A phenylalanine on a strand of the target offers a binder two things at once: an aromatic ring to lean against and a stretch of backbone to pair with. The target is PurS, a subunit of phosphoribosylformylglycinamidine synthase from Brumimicrobium, and the binder is a nanobody of 122 residues.

Target sequence: MKFKVEIDIMLKSDQSDSQGDALTNSMKSIGFPEIINARVGRHVQFYIEAEDQTQASQKVEEACKKTLVHPDAEEFTFSITEV

Starting nanobody: EVQLQASGGGFVQPGGSLRLSCAASGATLDGSIMGWFRQAPGKEREFVSAIRRGGPIVHYYADSVKGRFTISRDNSKNTVYLQMNSLRAEDTATYYCAWARGKFSEKSVDYWGQGTQVTVSS

Predicted starting complex, target first:
Amino acid sequence: MKFKVEIDIMLKSDQSDSQGDALTNSMKSIGFPEIINARVGRHVQFYIEAEDQTQASQKVEEACKKTLVHPDAEEFTFSITEV
Amino acid sequence: EVQLQASGGGFVQPGGSLRLSCAASGATLDGSIMGWFRQAPGKEREFVSAIRRGGPIVHYYADSVKGRFTISRDNSKNTVYLQMNSLRAEDTATYYCAWARGKFSEKSVDYWGQGTQVTVSS
Repeated sequence: MKFKVEIDIMLKSDQSDSQGDALTNSMKSIGFPEIINARVGRHVQFYIEAEDQTQASQKVEEACKKTLVHPDAEEFTFSITEV
Repeated sequence: EVQLQASGGGFVQPGGSLRLSCAASGATLDGSIMGWFRQAPGKEREFVSAIRRGGPIVHYYADSVKGRFTISRDNSKNTVYLQMNSLRAEDTATYYCAWARGKFSEKSVDYWGQGTQVTVSS
């Protein structure tokens, strides 16, 4: 079976975010001073073949923990949709 | 034994919204999955959405509801919620809350709740 996977990866709230800080400053300079404390993460999408949605999610979680996510600094969530 | 109590069904016009709730009682495990199936008259019961109870959040969606329905959890209340937006006539069905220790398919569900009716009609 084929599943669409969508993963959101964000820095944990206690981690400094230099990209978020740069975005906040950029927004201020172009006329959005009300935008504060921007945080920037990653969105990763792919397809996976698996026997069922449970196996799909187990493989995705393993991939996140092993390589896609830095567990000391980042957290993640994801969704699984059979297509 | 796990017991499931579902609520939040009703009548709504196309494009409207409803929120279903399912409260679980009894011992539930981290890693268990709670969610929803639905059955329209004359059709087989089909998977709608599910969420893992513990650990990192994992959301499961049927393709037909992705982007319109959002599943969420409140583990302190052992409750899952299904926010149903942009409802269509095709969403009319009896919605069943379900709990599973492992796989979340119709044949692998360990406990079923009573159905709650959702009717989408002009």

Residues are numbered sequentially along each chain, without an antibody numbering scheme. Every structure and outcome here is a model's prediction, untested by experiment.

That phenylalanine is target F78. The nanobody's CDR2 runs alongside it, with I57 and H59 hydrogen bonding to its backbone and V58 resting against it. Binder H59 and framework Y61 extend the backbone pairing to target I80. Around this core, binder R52, K66 and K103 form salt bridges with target E61, E6 and D52, respectively. All substitutions are in the nanobody, and each design is made from, and compared with, the baseline, meaning the best design so far.

The R52L+I57N design is assessed against the starting baseline, and its predicted binding is far worse. No reliable pose emerges, so we reason from the old contacts. Leucine cannot replace the salt bridge from binder R52 to target E61, and asparagine puts a polar amide where isoleucine lay against target T77. Either CDR2 change could be responsible.

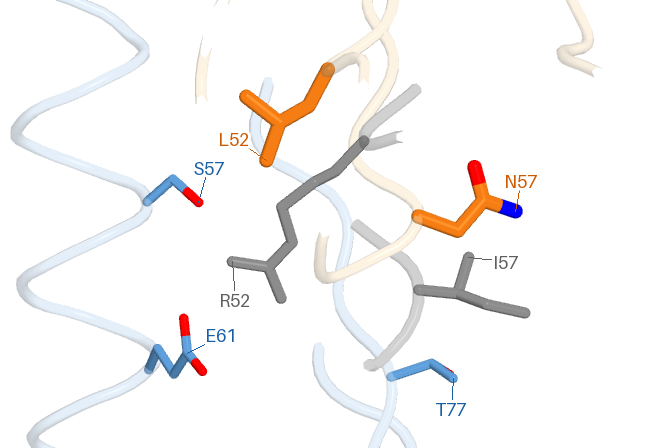
R52L+I57N near target S57, E61 and T77, with old side chains in gray, new ones in orange and target residues in blue. Here and below, any dashes link polar atoms that lie close in one sampled model; the text goes by what most predictions agree on, which may be fewer bonds.

Computationally, the binder carrying I57F+V58A binds much less favorably than the baseline. The model cannot place it with confidence. Binder I57 and V58 are both β-branched, a shape that suits an extended strand. Removing both branches, and trimming the side chain that meets target F78, plausibly weakens the pairing.

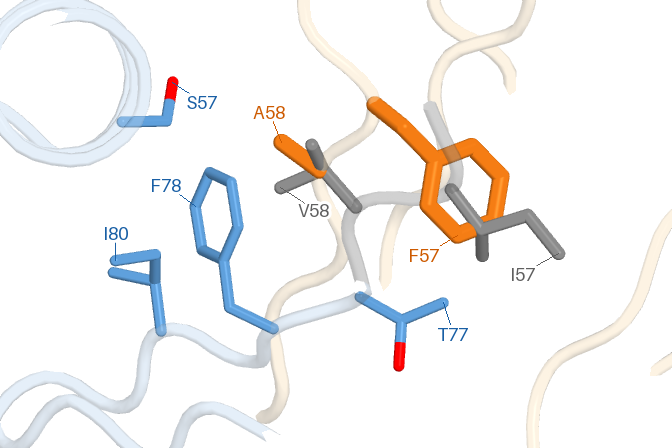
I57F+V58A laid onto the earlier pose, near target S57, T77, F78 and I80.

My read on the prediction for R52H+I57F is a large loss in affinity. The docking is again uncertain. Histidine is shorter than arginine and mostly neutral, making it a poor partner for target E61, while phenylalanine brings a broad ring to the spot beside target T77.

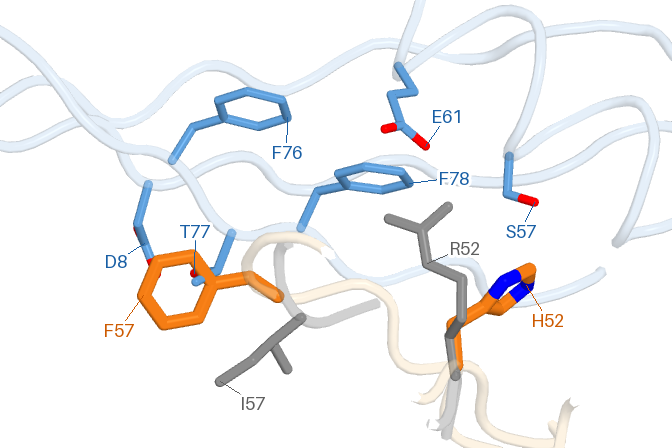
R52H+I57F laid onto the earlier pose, near target E61, F76, T77 and F78.

Set against the baseline, V58A+H59R is predicted to bind far worse. No dependable complex is obtained. Alanine offers target F78 less surface than valine, and a long, charged arginine replaces the ring lying on target S79. Arginine can make the same backbone bonds in principle, but only if the strand stays in position.

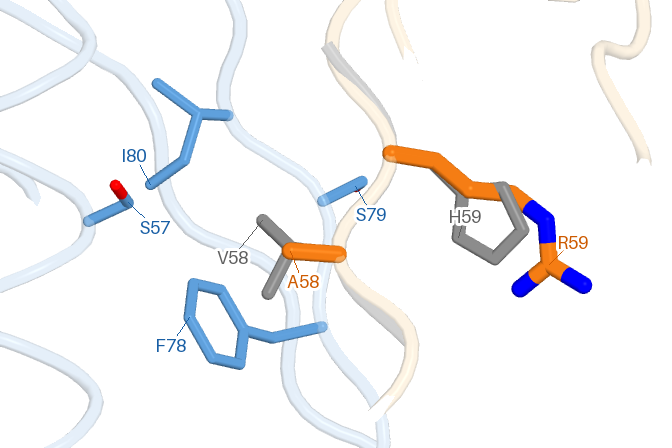
V58A+H59R laid onto the earlier pose, near target S57, F78, S79 and I80.

In the model, I57D+H59I compares very unfavorably with the baseline. Its placement is unresolved. Both original residues pair with the backbone of target F78. Aspartate is a poor strand former and adds negative charge near an already acidic surface, which may explain the result, though the isoleucine could also contribute.

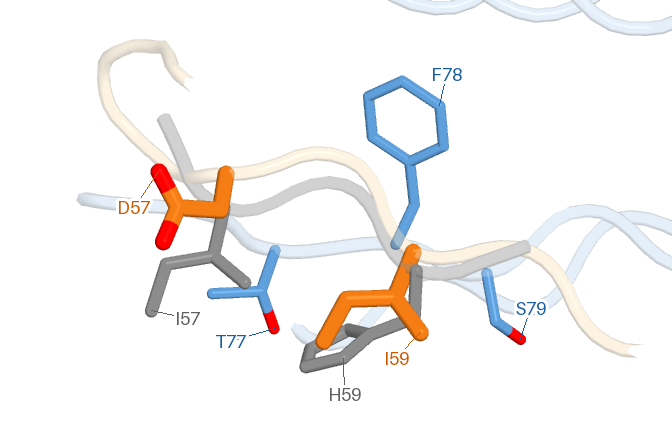
I57D+H59I laid onto the earlier pose, near target T77, F78 and S79.

For S32A+P56V, I read the prediction as a probable gain in affinity. Binder position 32, in CDR1, has no lasting target contact as either residue. In CDR2, P56 touches only target F76, whereas V56 also reaches target E61 and F78. Valine suits a strand and restores the backbone NH that proline lacks. The broader packing is the likelier explanation, although an indirect effect of S32A remains possible. Both substitutions enter the baseline.

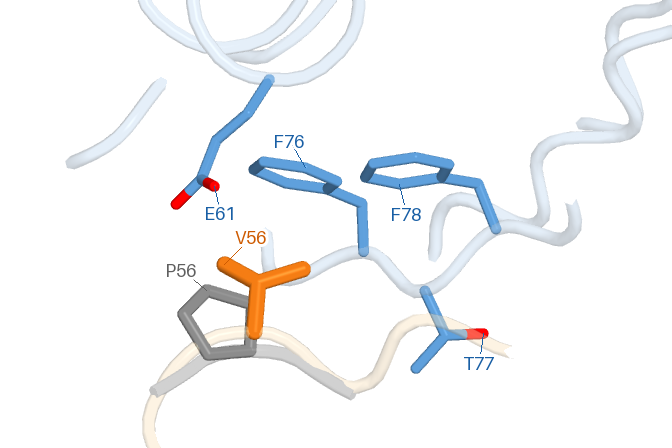
P56V beside target E61, F76, T77 and F78.

When R52S+I57L is compared with this new baseline, its computed binding is far worse. The model finds no convincing arrangement. Serine has neither the charge nor the reach of arginine for target E61. Leucine keeps the hydrophobicity of isoleucine beside target T77 but moves the branch, so even this mild change cannot be assumed harmless.

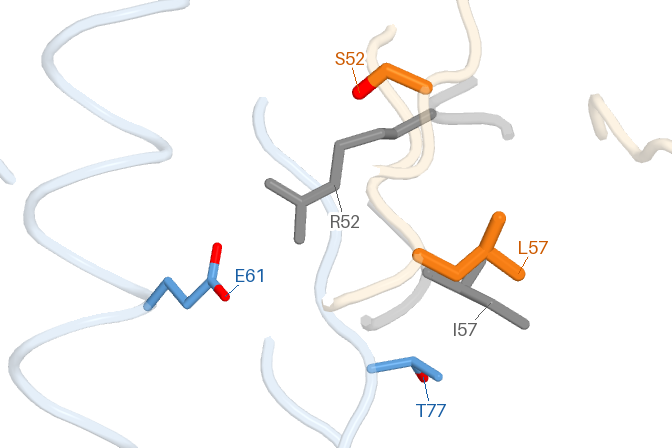
R52S+I57L near target E61 and T77.

The binder carrying R52K+I57Y is computed to bind less favorably than the baseline. Here there is a pose to inspect. Binder K52 keeps the positive charge but makes no persistent target contact, and V56 also loses touch with target E61. Binder Y57 retains the pairing with target F78, and trades packing on target T77 for a backbone-mediated hydrogen bond. Charge alone seems insufficient at position 52, perhaps because arginine's longer reach and forked tip matter.

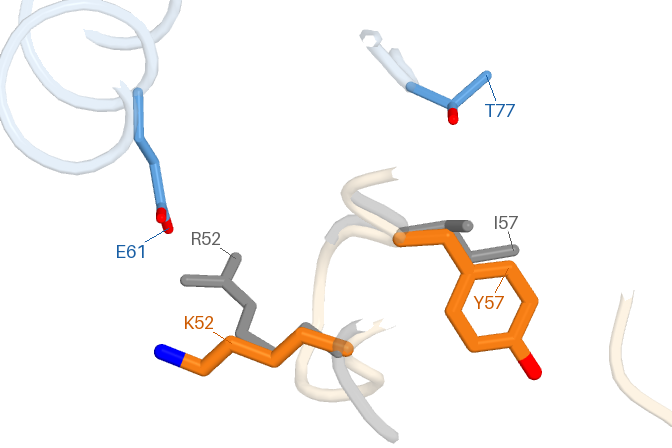
R52K+I57Y near target E61 and T77.

I take the prediction for I57H+K103L to mean a steep loss in affinity. No trustworthy pose is available. In the baseline, CDR3 residue K103 pairs with target D52 and lies against target T54. Leucine cannot keep that salt bridge, and histidine simultaneously makes binder position 57 more polar, so two separate patches are disturbed.

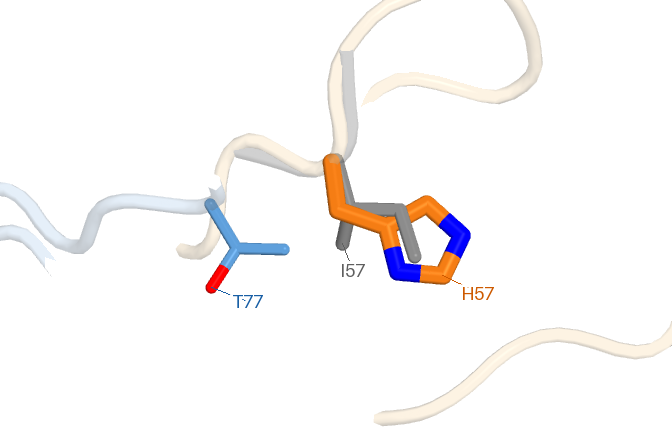
I57H beside target T77.

The I57H+F104H design is judged a far worse binder than the baseline in the computation. Its position on the target is uncertain. Binder F104, in CDR3, makes a backbone-mediated hydrogen bond with target Q53, which histidine could in principle preserve. Suspicion falls on I57H, shared with the previous design, but the phenyl ring might also support the loop's shape.

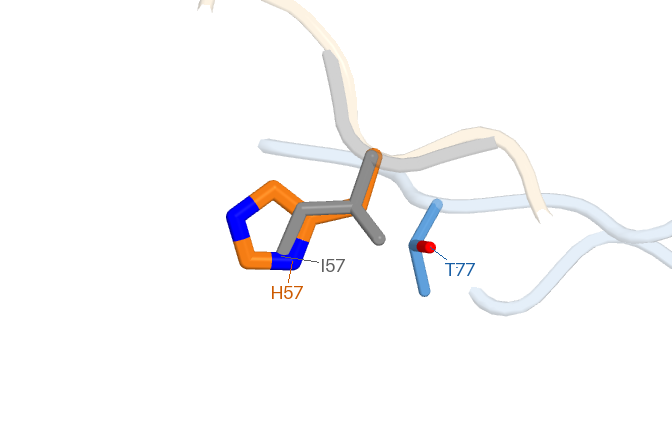
I57H near target T77.

Computationally, I57F+V58F binds far less favorably than the baseline. No clear binding mode appears. Large rings replace the compact side chains against target T77 and F78, and crowding is a reasonable guess. Position 58 has now been both shrunk and enlarged in poorly faring designs, though always alongside another substitution.

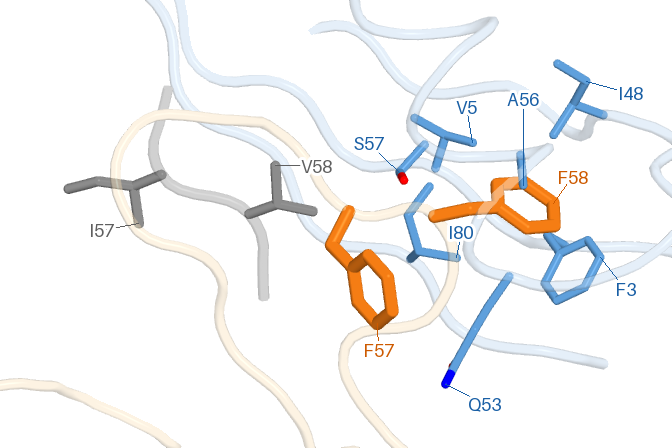
I57F+V58F laid onto the earlier pose, near target F3, V5, Q53, S57 and I80.

My reading of H59R+F104K is a large predicted drop in affinity. The model does not settle on a complex. Flexible, positively charged side chains replace the binder's rings at the contacts with target S79 and Q53. Adding positive charge evidently does not guarantee a better prediction against an acidic site.

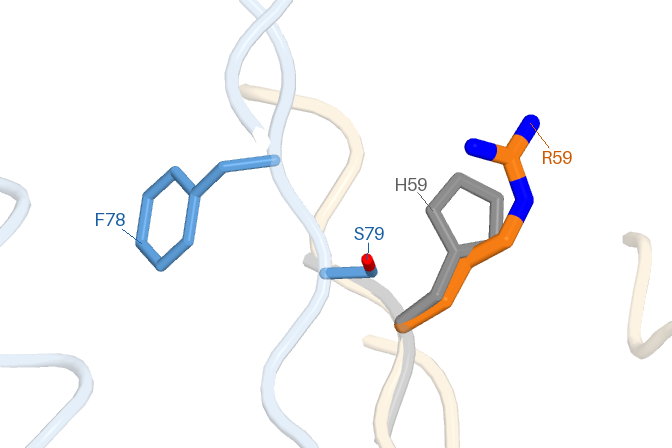
H59R laid onto the earlier pose, near target F78 and S79.

Weighed against the baseline, I57W+K103L has far worse predicted binding. Its pose is too uncertain to interpret. The bulkiest side chain now sits where isoleucine met target T77, and the charge facing target D52 is gone. Since K103L again comes with a change at position 57, its own cost remains unknown.

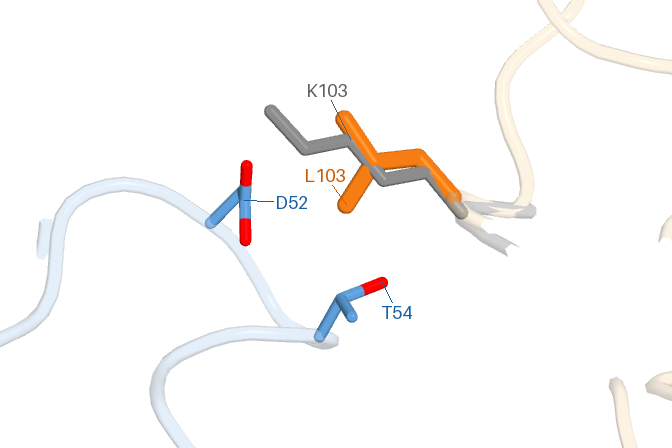
K103L laid onto the earlier pose, near target D52 and T54.

In the computation, R52K+H59Y binds much less favorably than the baseline. There is no reliable geometry to examine. Tyrosine keeps a ring at the binder position facing target S79, while lysine has already failed to hold target E61 in one design. That makes R52K the more natural suspect, without proving it.

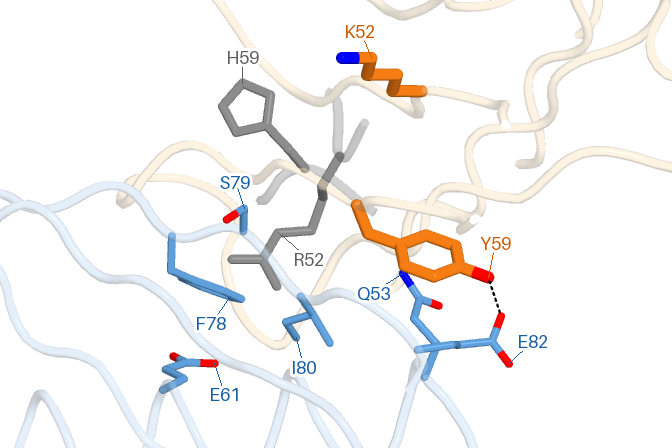
R52K+H59Y near target E61, F78, S79 and I80.

For V56L+I57P, the prediction reads to me as a heavy loss in affinity. No firm placement is found. Proline has no backbone NH to donate and bends the chain just where binder residue 57 pairs with target F78. This seems a greater disruption than lengthening valine to leucine beside target F76.

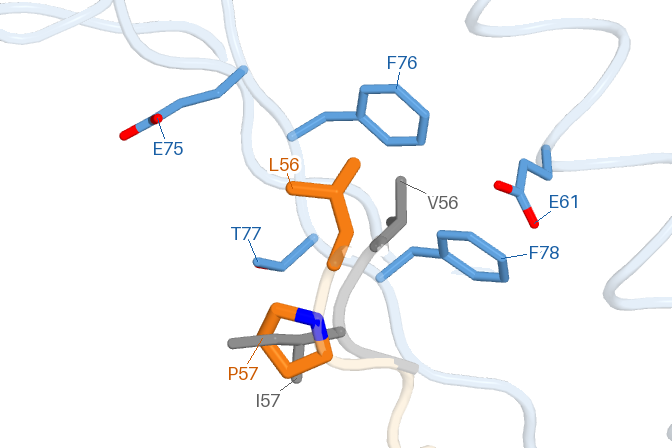
V56L+I57P laid onto the earlier pose, near target E61, F76, T77 and F78.

The I57Y+F104Y design is compared with the baseline, and its modelled binding is far worse. Yet it has a defined pose. Binder Y57 still pairs with target F78, and Y104 keeps the hydrogen bond to target Q53. As before, Y57 exchanges packing on target T77 for a hydrogen bond. That may cost something, but the contacts do not explain so large a decline.

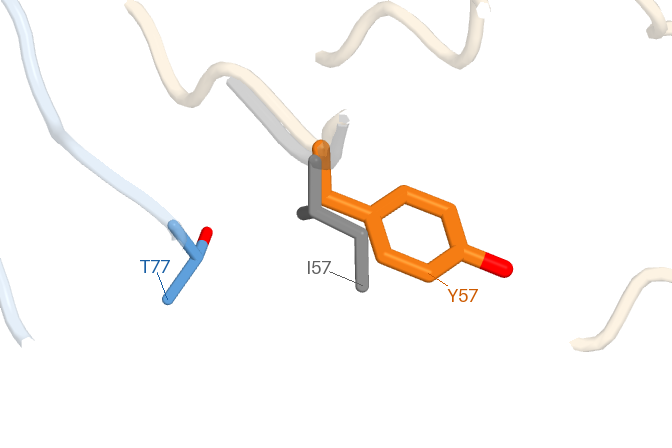
I57Y beside target T77.

Computationally, the binder carrying R53M+H59Y binds favorably compared with the baseline. Binder position 53, in CDR2, has no sustained target contact before or after. Y59 keeps histidine's backbone bonds to target F78 and I80 and its packing on target S79. The larger ring may fit better, or methionine may help the loop indirectly, but the contacts do not decide this. The contrast with R52K+H59Y adds to the case for keeping R52. Both substitutions join the baseline.

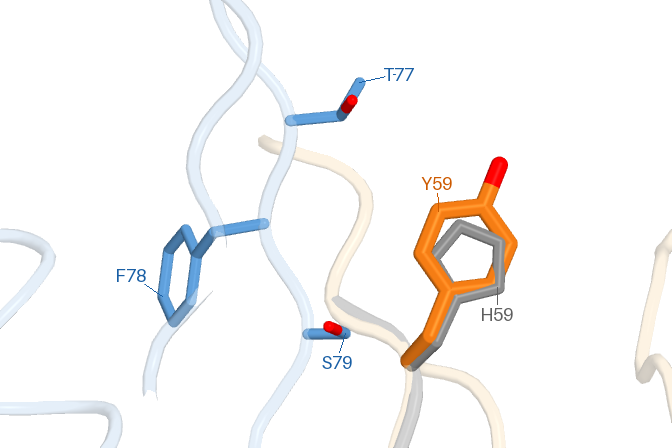
H59Y beside target T77, F78 and S79.

My read on V56L+Y59F is a probable loss in predicted affinity. Binder L56 still touches target E61, F76 and F78, and F59 keeps tyrosine's contacts. Between them, however, binder I57 loses its backbone bond to target F78. The longer leucine may nudge the strand out of position, though the missing hydroxyl could matter too.

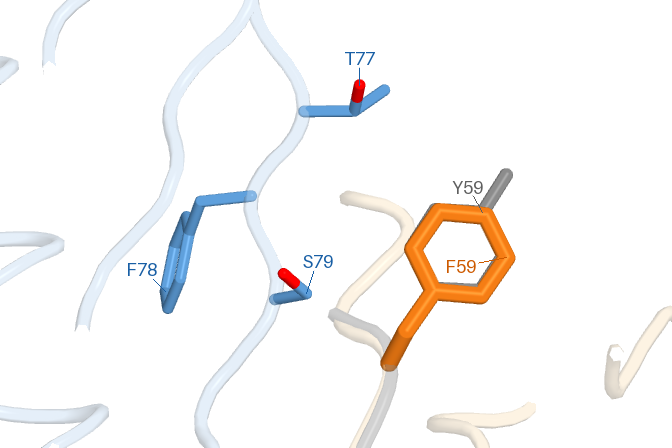
Y59F beside target T77, F78 and S79.

Assessed against the baseline, Y59M+F104V is predicted to bind about equally well. Binder M59 preserves the backbone pairing and the packing on target S79. V104 keeps the hydrogen bond to target Q53, packs against that residue and gains a backbone-mediated bond to target T54, while binder K103 loses its packing on target D52. Gains and losses may cancel, and neither position appears to require a ring. The baseline stays unchanged.

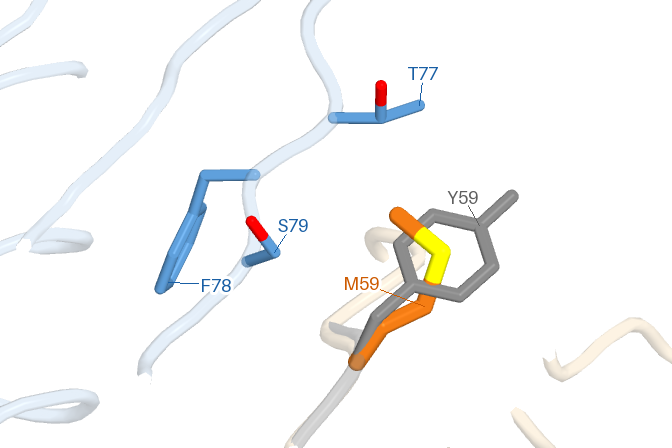
Y59M beside target T77, F78 and S79.

The best design overall therefore carries S32A+R53M+P56V+H59Y. It is predicted to bind far better than the starting nanobody, with moderate confidence in the modelled interface.

Final nanobody: EVQLQASGGGFVQPGGSLRLSCAASGATLDGAIMGWFRQAPGKEREFVSAIRMGGVIVYYYADSVKGRFTISRDNSKNTVYLQMNSLRAEDTATYYCAWARGKFSEKSVDYWGQGTQVTVSS

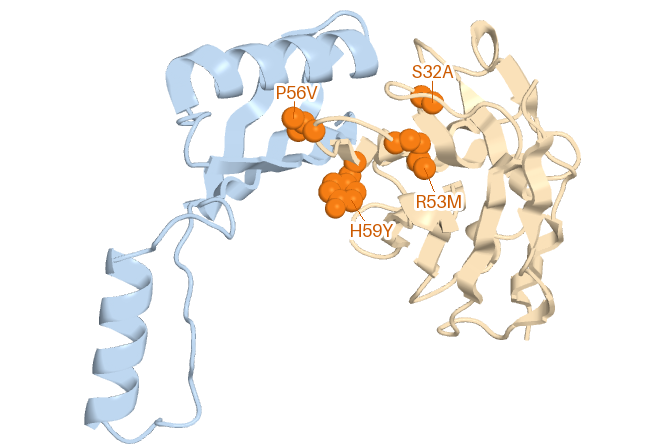
The whole final complex, with the target in pale blue, the binder in pale orange and the side chains that differ from the start as orange spheres.

The predictions favor a binder that lays a strand along target F76 to I80 and keeps its backbone paired with F78 and I80. On the binder, that means compact, β-branched side chains at positions 56 to 58: valine against target F76 and F78, isoleucine against T77, and valine against F78. Position 59, over target S79, does well as tyrosine and appears to accept methionine. Every design that replaces binder I57 or R52 fares worse, so keep the isoleucine, and keep arginine facing target E61.

Around that strand, the best model retains binder K103 opposite target D52 and K66 opposite target E6, with residue 104 hydrogen bonded to target Q53. Framework F47 and Y60 pack on target Q53, Y60 also meets target S57 and I80, and Y61 continues the backbone pairing, though no framework position is varied here. The predictions argue against proline or bulky rings at binder position 57, resizing V58, arginine at 59, and giving up the salt bridges. Because every substitution comes with a partner, these preferences are inferences from pairs of changes.